# Shaping a nanobody against a Rhodoplanes elegans carrier protein

A valine sits on a helix among acidic neighbors, a hydrophobic spot on a charged surface. It marks our site on the target, a carrier domain-containing protein from Rhodoplanes elegans.

Target sequence: MDGTVMSHLTTPMRILDQAQPATRQEQVMVHPKQTAADQVRAVLCSVVSYEPDEITDDRTLYSLHADELEVDEIAVRLEIEFGVRIGADAVSGDTTVAELIATVVGRLEAA

Starting nanobody (VHH): QVQLQESGGGLVQAGGSLRLSCAASGNISSIKYIGWYRQAPGKEREFVAAIIRSGITLYADSVKGRFTISRDNAKNTVYLQMNSLKPEDTAVYYCASDFREYWGQGTQVTVSS

The two are predicted to dock like this:
């Protein structure tokens, strides 16, 4: 009954965290709740040829082999997917995955 | 600075077609994409379609197969061909560019039963 479901995170736009103990929690992953980070990585996977576990926070978009056109596509898809303005200057090849996630989260919270 | 001007809206019967135009002017060489959004009364604006500088097109699921976005670079104009229109497509349609930095004034599309 206590706030194990993070009751202060009740909005439908919030992605709920899931604990992963070592037992049968992998079967709980049959119904994963996506974070904004997971959704950003999913967009990246749709544009670049890497698996989600290869798209780590410290990688730049250039290191994921996104060219200039793919960087533009990533930014457009994120803006559309999340319904936020990201801005033309907010995403470049030098942008890391962590920075991209932070940008999206920040824009969602400002909205 | 970029200016966007929509045109081509109107009243059409369900099953009919319209073509919307979005003419861009000003400093347009740096535009990364142009897209269409729509807003029905009492609802938030929703994404419809976009065309990126690379030529890639993106569509909302609700319009795939019925709407086609295209670009004429010589006229600096983006078109939204809307076929098989339904009453739920009734909305003010806006074009927007560069991560929604620039917006047009909107054009009304009304689809009657």
């Amino acid at each position: 009954m206590d706030g194990t479901v993070m009751s202060h995170l009740t909005t439908p736009m919030r992605i709920l965290d899931q604990a992963q103990p070592a037992t049968r929690q992998e079967q709980v992953m049959v119904h994963p709740k996506q974070t904004a980070a997971d959704q950003v990585r999913a967009v990246l996977c749709s544009v670049v040829s890497y698996e989600p576990d290869e798209i780590t926070d410290d990688r730049t978009l250039y290191s994921l082999h996104a060219d200039e056109l793919e960087v533009d596509e990533i930014a457009v898809r994120l803006e559309i997917e999340f319904g936020v303005r990201i801005g033309a200057d907010a995403v470049s090849g030098d942008t890391t995955v962590a920075e991209l996630i932070a940008t999206v989260v920040g824009r969602l919270e400002a909205a | 600075q970029v200016q966007l001007q929509e045109s081509g809206g109107g009243l059409v019967q369900a099953g009919g077609s319209l073509r919307l135009s979005c003419a861009a002017s000003g400093n347009i060489s740096s535009i990364k994409y142009i897209g269409w959004y729509r807003q029905a009364p009492g609802k938030e604006r929703e994404f419809v379609a976009a065309i990126i500088r690379s030529g890639i097109t993106l569509y909302a699921d609700s319009v795939k197969g019925r709407f086609t976005i295209s670009r004429d670079n010589a006229k600096n104009t983006v078109y939204l061909q809307m076929n098989s229109l339904k009453p739920e497509d009734t909305a003010v349609y806006y074009c927007a560019s560069d991560f929604r930095e620039y917006w047009g004034q909107g054009t009304q599309v009304t689809v009657s039963s």

Numbering runs sequentially along each chain and follows no antibody scheme. All structures are modelled, and every effect on binding comes from a computed interface score rather than an experiment.

That valine is V76, flanked by target D72, E73, R77, E79 and I80, with a loop spanning G83 to A88 nearby. In the starting model, the binder's CDR1 pairs K32 with target D72, while Y33 rests on V76 and hydrogen-bonds to E79. CDR2 residues I52 and L58 lie along the helix, framework F47 meets target I80, and CDR3 reaches the loop. Each candidate is made from and compared with the baseline, the best design so far.

## 1. L58K

Q: What happens when L58K puts a positive charge in the binder's CDR2?

A: Predicted binding is greatly reduced, and the baseline stays. L58 lies against target R77, whereas the mutant cannot be placed reliably. Lysine probably sacrifices hydrophobic contact while bringing like charges together.

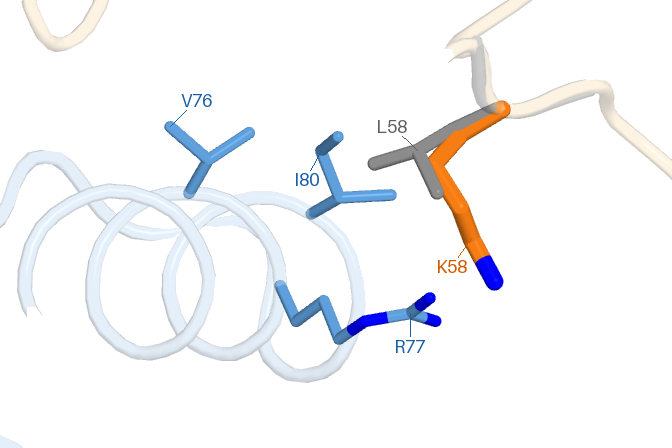
L58K is overlaid on the earlier pose, with the old side chain gray, the new one orange, and target V76, R77 and I80 blue. Each close-up shows one of several predicted models, with close polar atoms joined by dashes; the text counts only contacts that most of the models share.

## 2. S54K/L58W

Q: How do two larger CDR2 side chains, S54K/L58W, fare?

A: The candidate is inferior by the score and is set aside. Binder S54 only grazes target L69, and L58 contacts R77. The mutant's placement is uncertain, so crowding by tryptophan is only a guess, and the lysine may contribute.

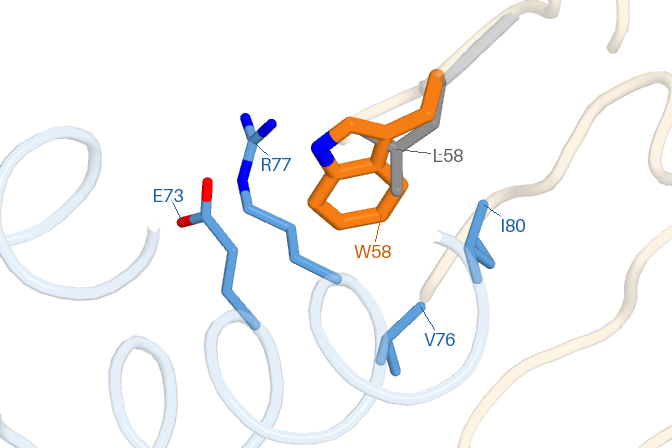
L58W is overlaid on the earlier pose beside target E73, V76, R77 and I80.

## 3. I52W/F99Y

Q: What does added aromatic bulk, I52W/F99Y, do?

A: It is predicted to destabilize the complex strongly and is dropped. Binder I52 sits against target E73 and V76, while F99 lies between helix and loop, touching A75, V76, E79, G87 and A88. No dependable pose emerges; either the indole or the extra hydroxyl may be hard to accommodate.

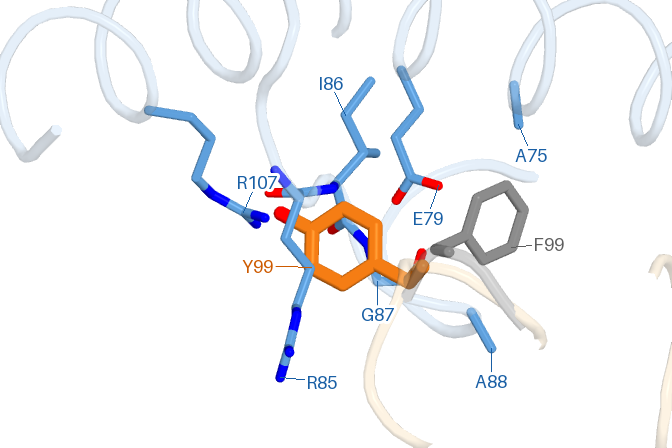
F99Y is overlaid on the earlier pose near target A75, E79, G87 and A88.

## 4. I52L/I56V

Q: What follows from reshaping two aliphatic CDR2 residues with I52L/I56V?

A: Predicted binding is improved, and this becomes the baseline. Binder L52 keeps the contacts with target E73 and V76, and V56 settles against E73, which I56 only brushed. A closer fit is plausible, though neither mutation can be credited alone.

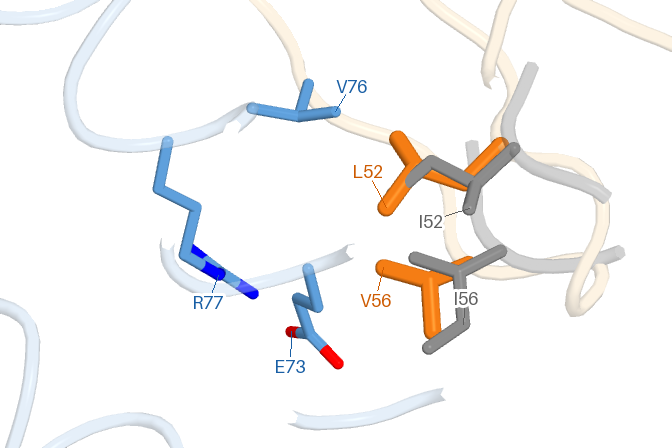
I52L/I56V is shown with target E73, V76 and R77.

## 5. L52V

Q: How does shortening the binder's new leucine, L52V, affect the complex?

A: It is predicted to destabilize it, so L52 stays. Valine loses target E73 and scarcely reaches V76. This position appears to need enough length to span the gap to the helix.

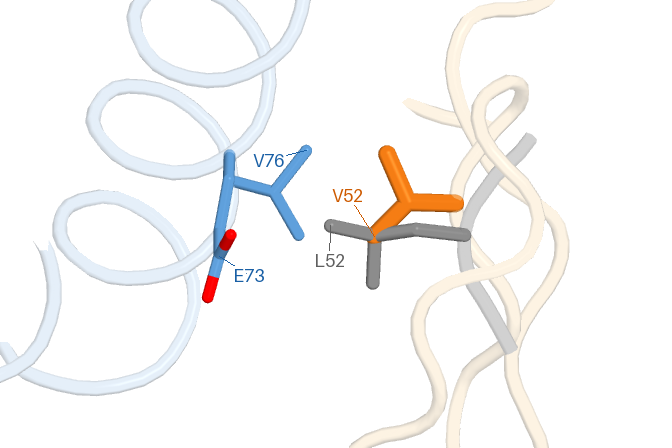
L52V is shown with target E73 and V76.

## 6. K32H/D98R

Q: What results from changing charges in CDR1 and CDR3 with K32H/D98R?

A: The candidate is far inferior by the score and is discarded. In the baseline, binder K32 forms a salt bridge with target D72 and touches A88, while D98 skims E79. The mutant has no trustworthy pose. Mostly neutral histidine would probably lose the bridge, and arginine might repel target R85.

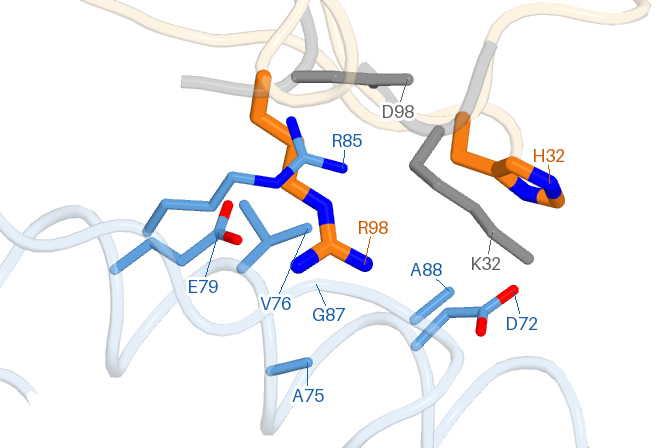
K32H/D98R is overlaid on the earlier pose near target D72, E79, R85 and A88.

## 7. L52V/F99L

Q: What if two binder side chains shrink together, as in L52V/F99L?

A: Predicted binding is sharply reduced, leaving the baseline in place. F99 contacts target E79, G83, V84 and R85 in the current baseline, but the mutant's position is unresolved. L52V is already unfavorable alone, and losing the broad aromatic ring probably adds to the cost.

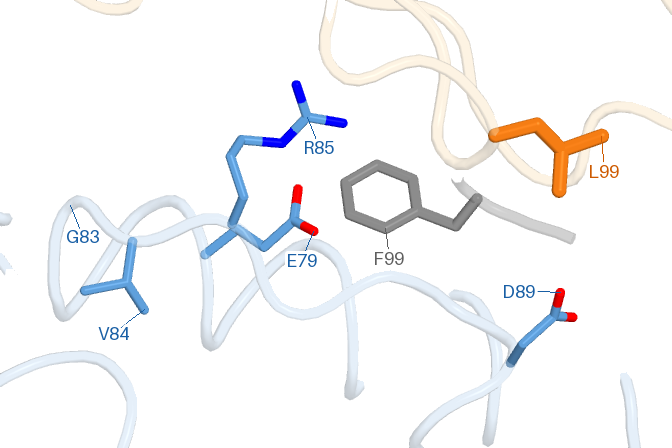
F99L is shown with target E79, G83, V84 and R85.

## 8. S54M/V56P

Q: How does CDR2 respond to methionine and proline, S54M/V56P?

A: Predicted binding is reduced, and neither mutation is kept. Binder M54 engages target L69 more fully, and P56 retains E73. The binder shifts, bringing Y33 and L58 against target I80 but costing K32 its packing with D72. New contacts evidently need not repay a rearrangement, perhaps caused here by proline's restricted backbone.

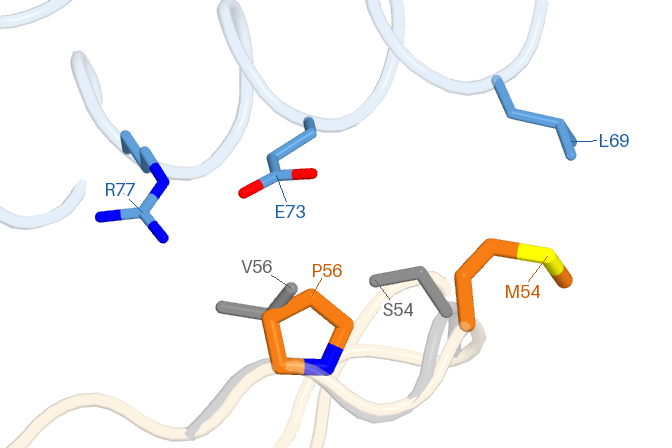
S54M/V56P is shown with target L69, E73 and R77, with the old binder overlaid on the new pose.

## 9. Y33F/R53W

Q: What is the effect of removing a hydroxyl and a charge with Y33F/R53W?

A: The pair is predicted to destabilize the complex greatly and is rejected. Binder Y33 rests on target V76, and R53 forms a salt bridge with D72. The mutant cannot be positioned with confidence. Tryptophan cannot keep that bridge, although either mutation could be responsible.

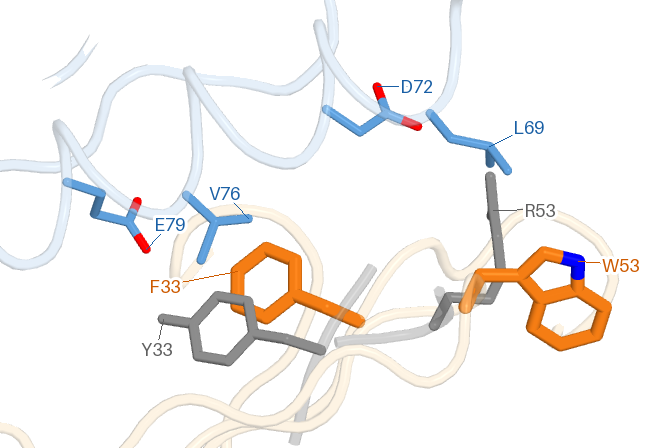
Y33F/R53W is shown with target L69, D72, V76 and E79.

## 10. Y33L

Q: What happens when Y33L makes this CDR1 residue aliphatic?

A: The result is far inferior by the score, so tyrosine stays. No reliable pose is found for the mutant. Leucine may cover target V76 less well than a flat ring, and it offers nothing polar to nearby E79.

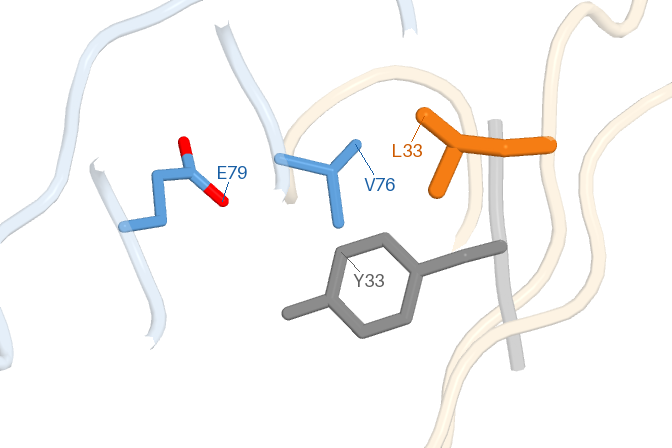
Y33L is shown with target V76 and E79.

## 11. L52Y/R100K

Q: How does L52Y/R100K, a ring in CDR2 and a different cation in CDR3, compare?

A: Predicted binding is much reduced, and the baseline holds. Binder L52 fits against target E73 and V76, while R100 has only glancing contact with G83. With the mutant's placement in doubt, the cause is unclear, though tyrosine may be too bulky at 52.

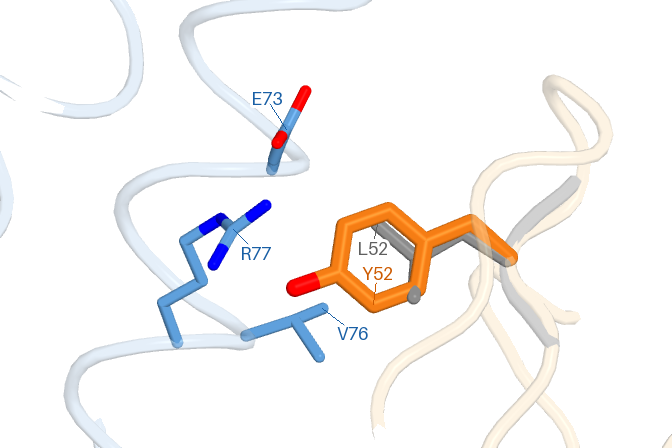
L52Y is overlaid on the earlier pose beside target E73, V76 and R77.

## 12. K32W/E101A

Q: What comes of replacing two charged binder residues through K32W/E101A?

A: The pair is predicted to stabilize the complex greatly and becomes the baseline. The salt bridges from K32 to target D72 and from E101 to target R85 disappear, and the pose shifts. W32 hydrogen-bonds to D72 and lies against it and target A75, V76, E79, G87 and A88. A101 makes no lasting contact. The indole filling the space between helix and loop is the likely explanation, but the mutations are not tested separately.

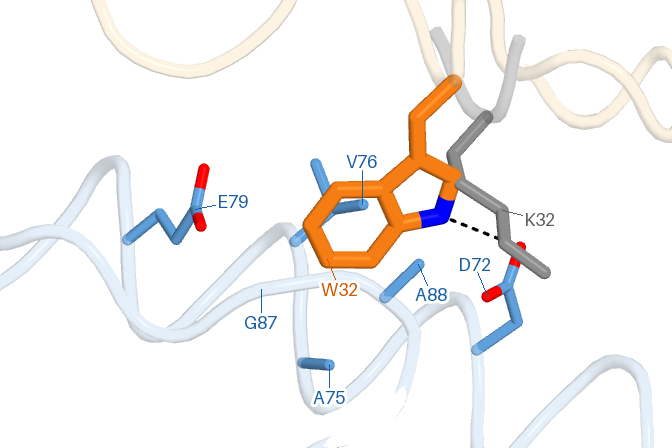
K32W is shown with target D72, A75, V76, E79, G87 and A88.

## 13. Y33F

Q: What does Y33F do alone on this baseline?

A: Predicted binding is greatly reduced, and Y33 is retained. Here the binder's tyrosine both covers target V76 and hydrogen-bonds to E79. Phenylalanine lacks only the hydroxyl, yet yields no convincing pose, suggesting that this bond helps anchor the binder.

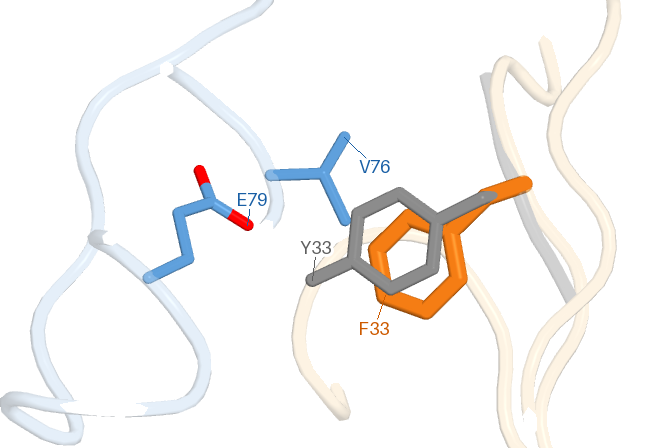
Y33F is overlaid on the earlier pose beside target V76 and E79.

## 14. Y33K

Q: And if Y33K puts a positive charge at the same position?

A: The candidate is far inferior by the score and is not kept. Binder K33 touches target V76 and forms a salt bridge with E79. As the binder moves, S54 meets target L69 and D98 pairs with R85, but W32 loses its hydrogen bond to D72 and F99 leaves E79. Tyrosine may hold its neighbors in a way that flexible lysine cannot.

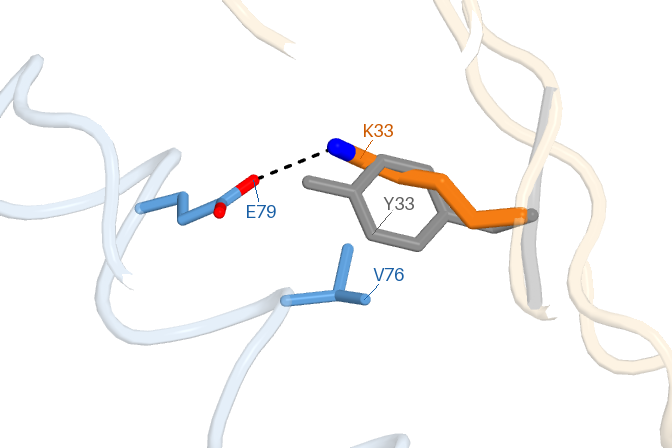
Y33K is shown with target V76 and E79, with the old binder overlaid on the new pose.

## 15. L58I

Q: What does moving a side-chain branch with L58I change?

A: Predicted binding is improved, and I58 joins the baseline. In a shifted pose, it keeps leucine's contacts with target E73, V76 and R77 and also reaches I80. Isoleucine's shape seems to suit this stretch of helix better.

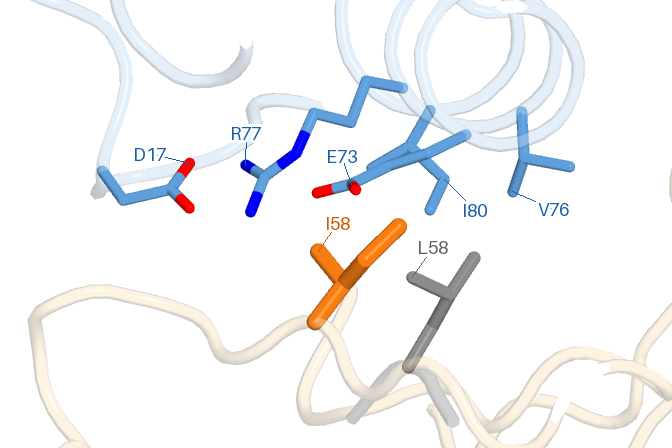
L58I is shown with target E73, V76, R77 and I80.

## 16. I58Q

Q: How does a polar amide, I58Q, fare there?

A: It is predicted to destabilize the complex strongly, so I58 stays. The binder moves, and Q58 keeps target R77 and I80 but loses E73 and V76. As with lysine earlier, a polar tip appears poorly suited to this patch.

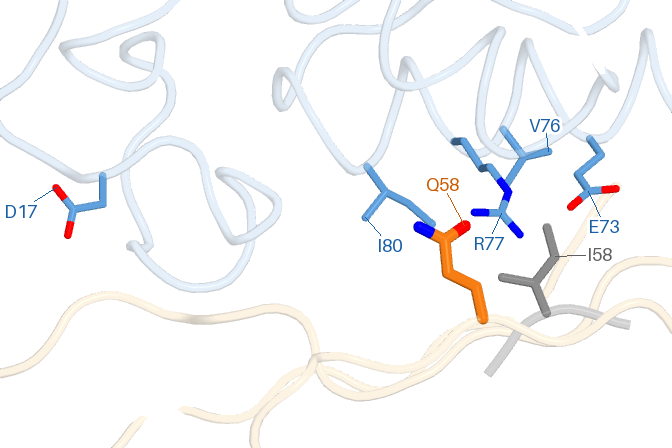
I58Q is shown with target E73, V76, R77 and I80.

## The resulting design

The best design is candidate 15, carrying K32W/I52L/I56V/L58I/E101A. It is far superior to the start by the score, and its interface is predicted with confidence.

Final sequence: QVQLQESGGGLVQAGGSLRLSCAASGNISSIWYIGWYRQAPGKEREFVAAILRSGVTIYADSVKGRFTISRDNAKNTVYLQMNSLKPEDTAVYYCASDFRAYWGQGTQVTVSS

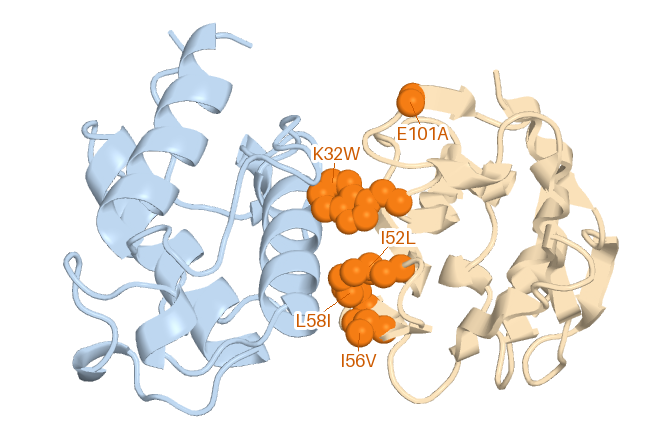
The final complex shows the target in pale blue and the binder in pale orange, with side chains that differ from the start as orange spheres.

## What this target wants from a binder

The predictions favor enclosing target V76 with well-fitted side chains while offering hydrogen bonds to its acidic neighbors. In CDR1, that means W32, introduced together with A101, spanning helix and loop and bonding to target D72. It also means Y33, whose ring covers V76 and whose hydroxyl meets E79.

In CDR2, they favor aliphatic residues of the appropriate shape: L52 against target D72 and V76, V56 against E73, and I58 across E73, V76, R77 and I80. Aromatic residues complete the interface, with binder F47 on target I80 and F99 on target E79, G83, V84 and R85.

They disfavor phenylalanine, leucine or lysine at binder position 33, valine at 52, and lysine or glutamine at 58. Large rings at 52 or 58 and replacements for F99 also look unpromising, although that evidence comes only from paired mutations. Despite the site's many charges, close fit appears to matter more to predicted binding than added salt bridges.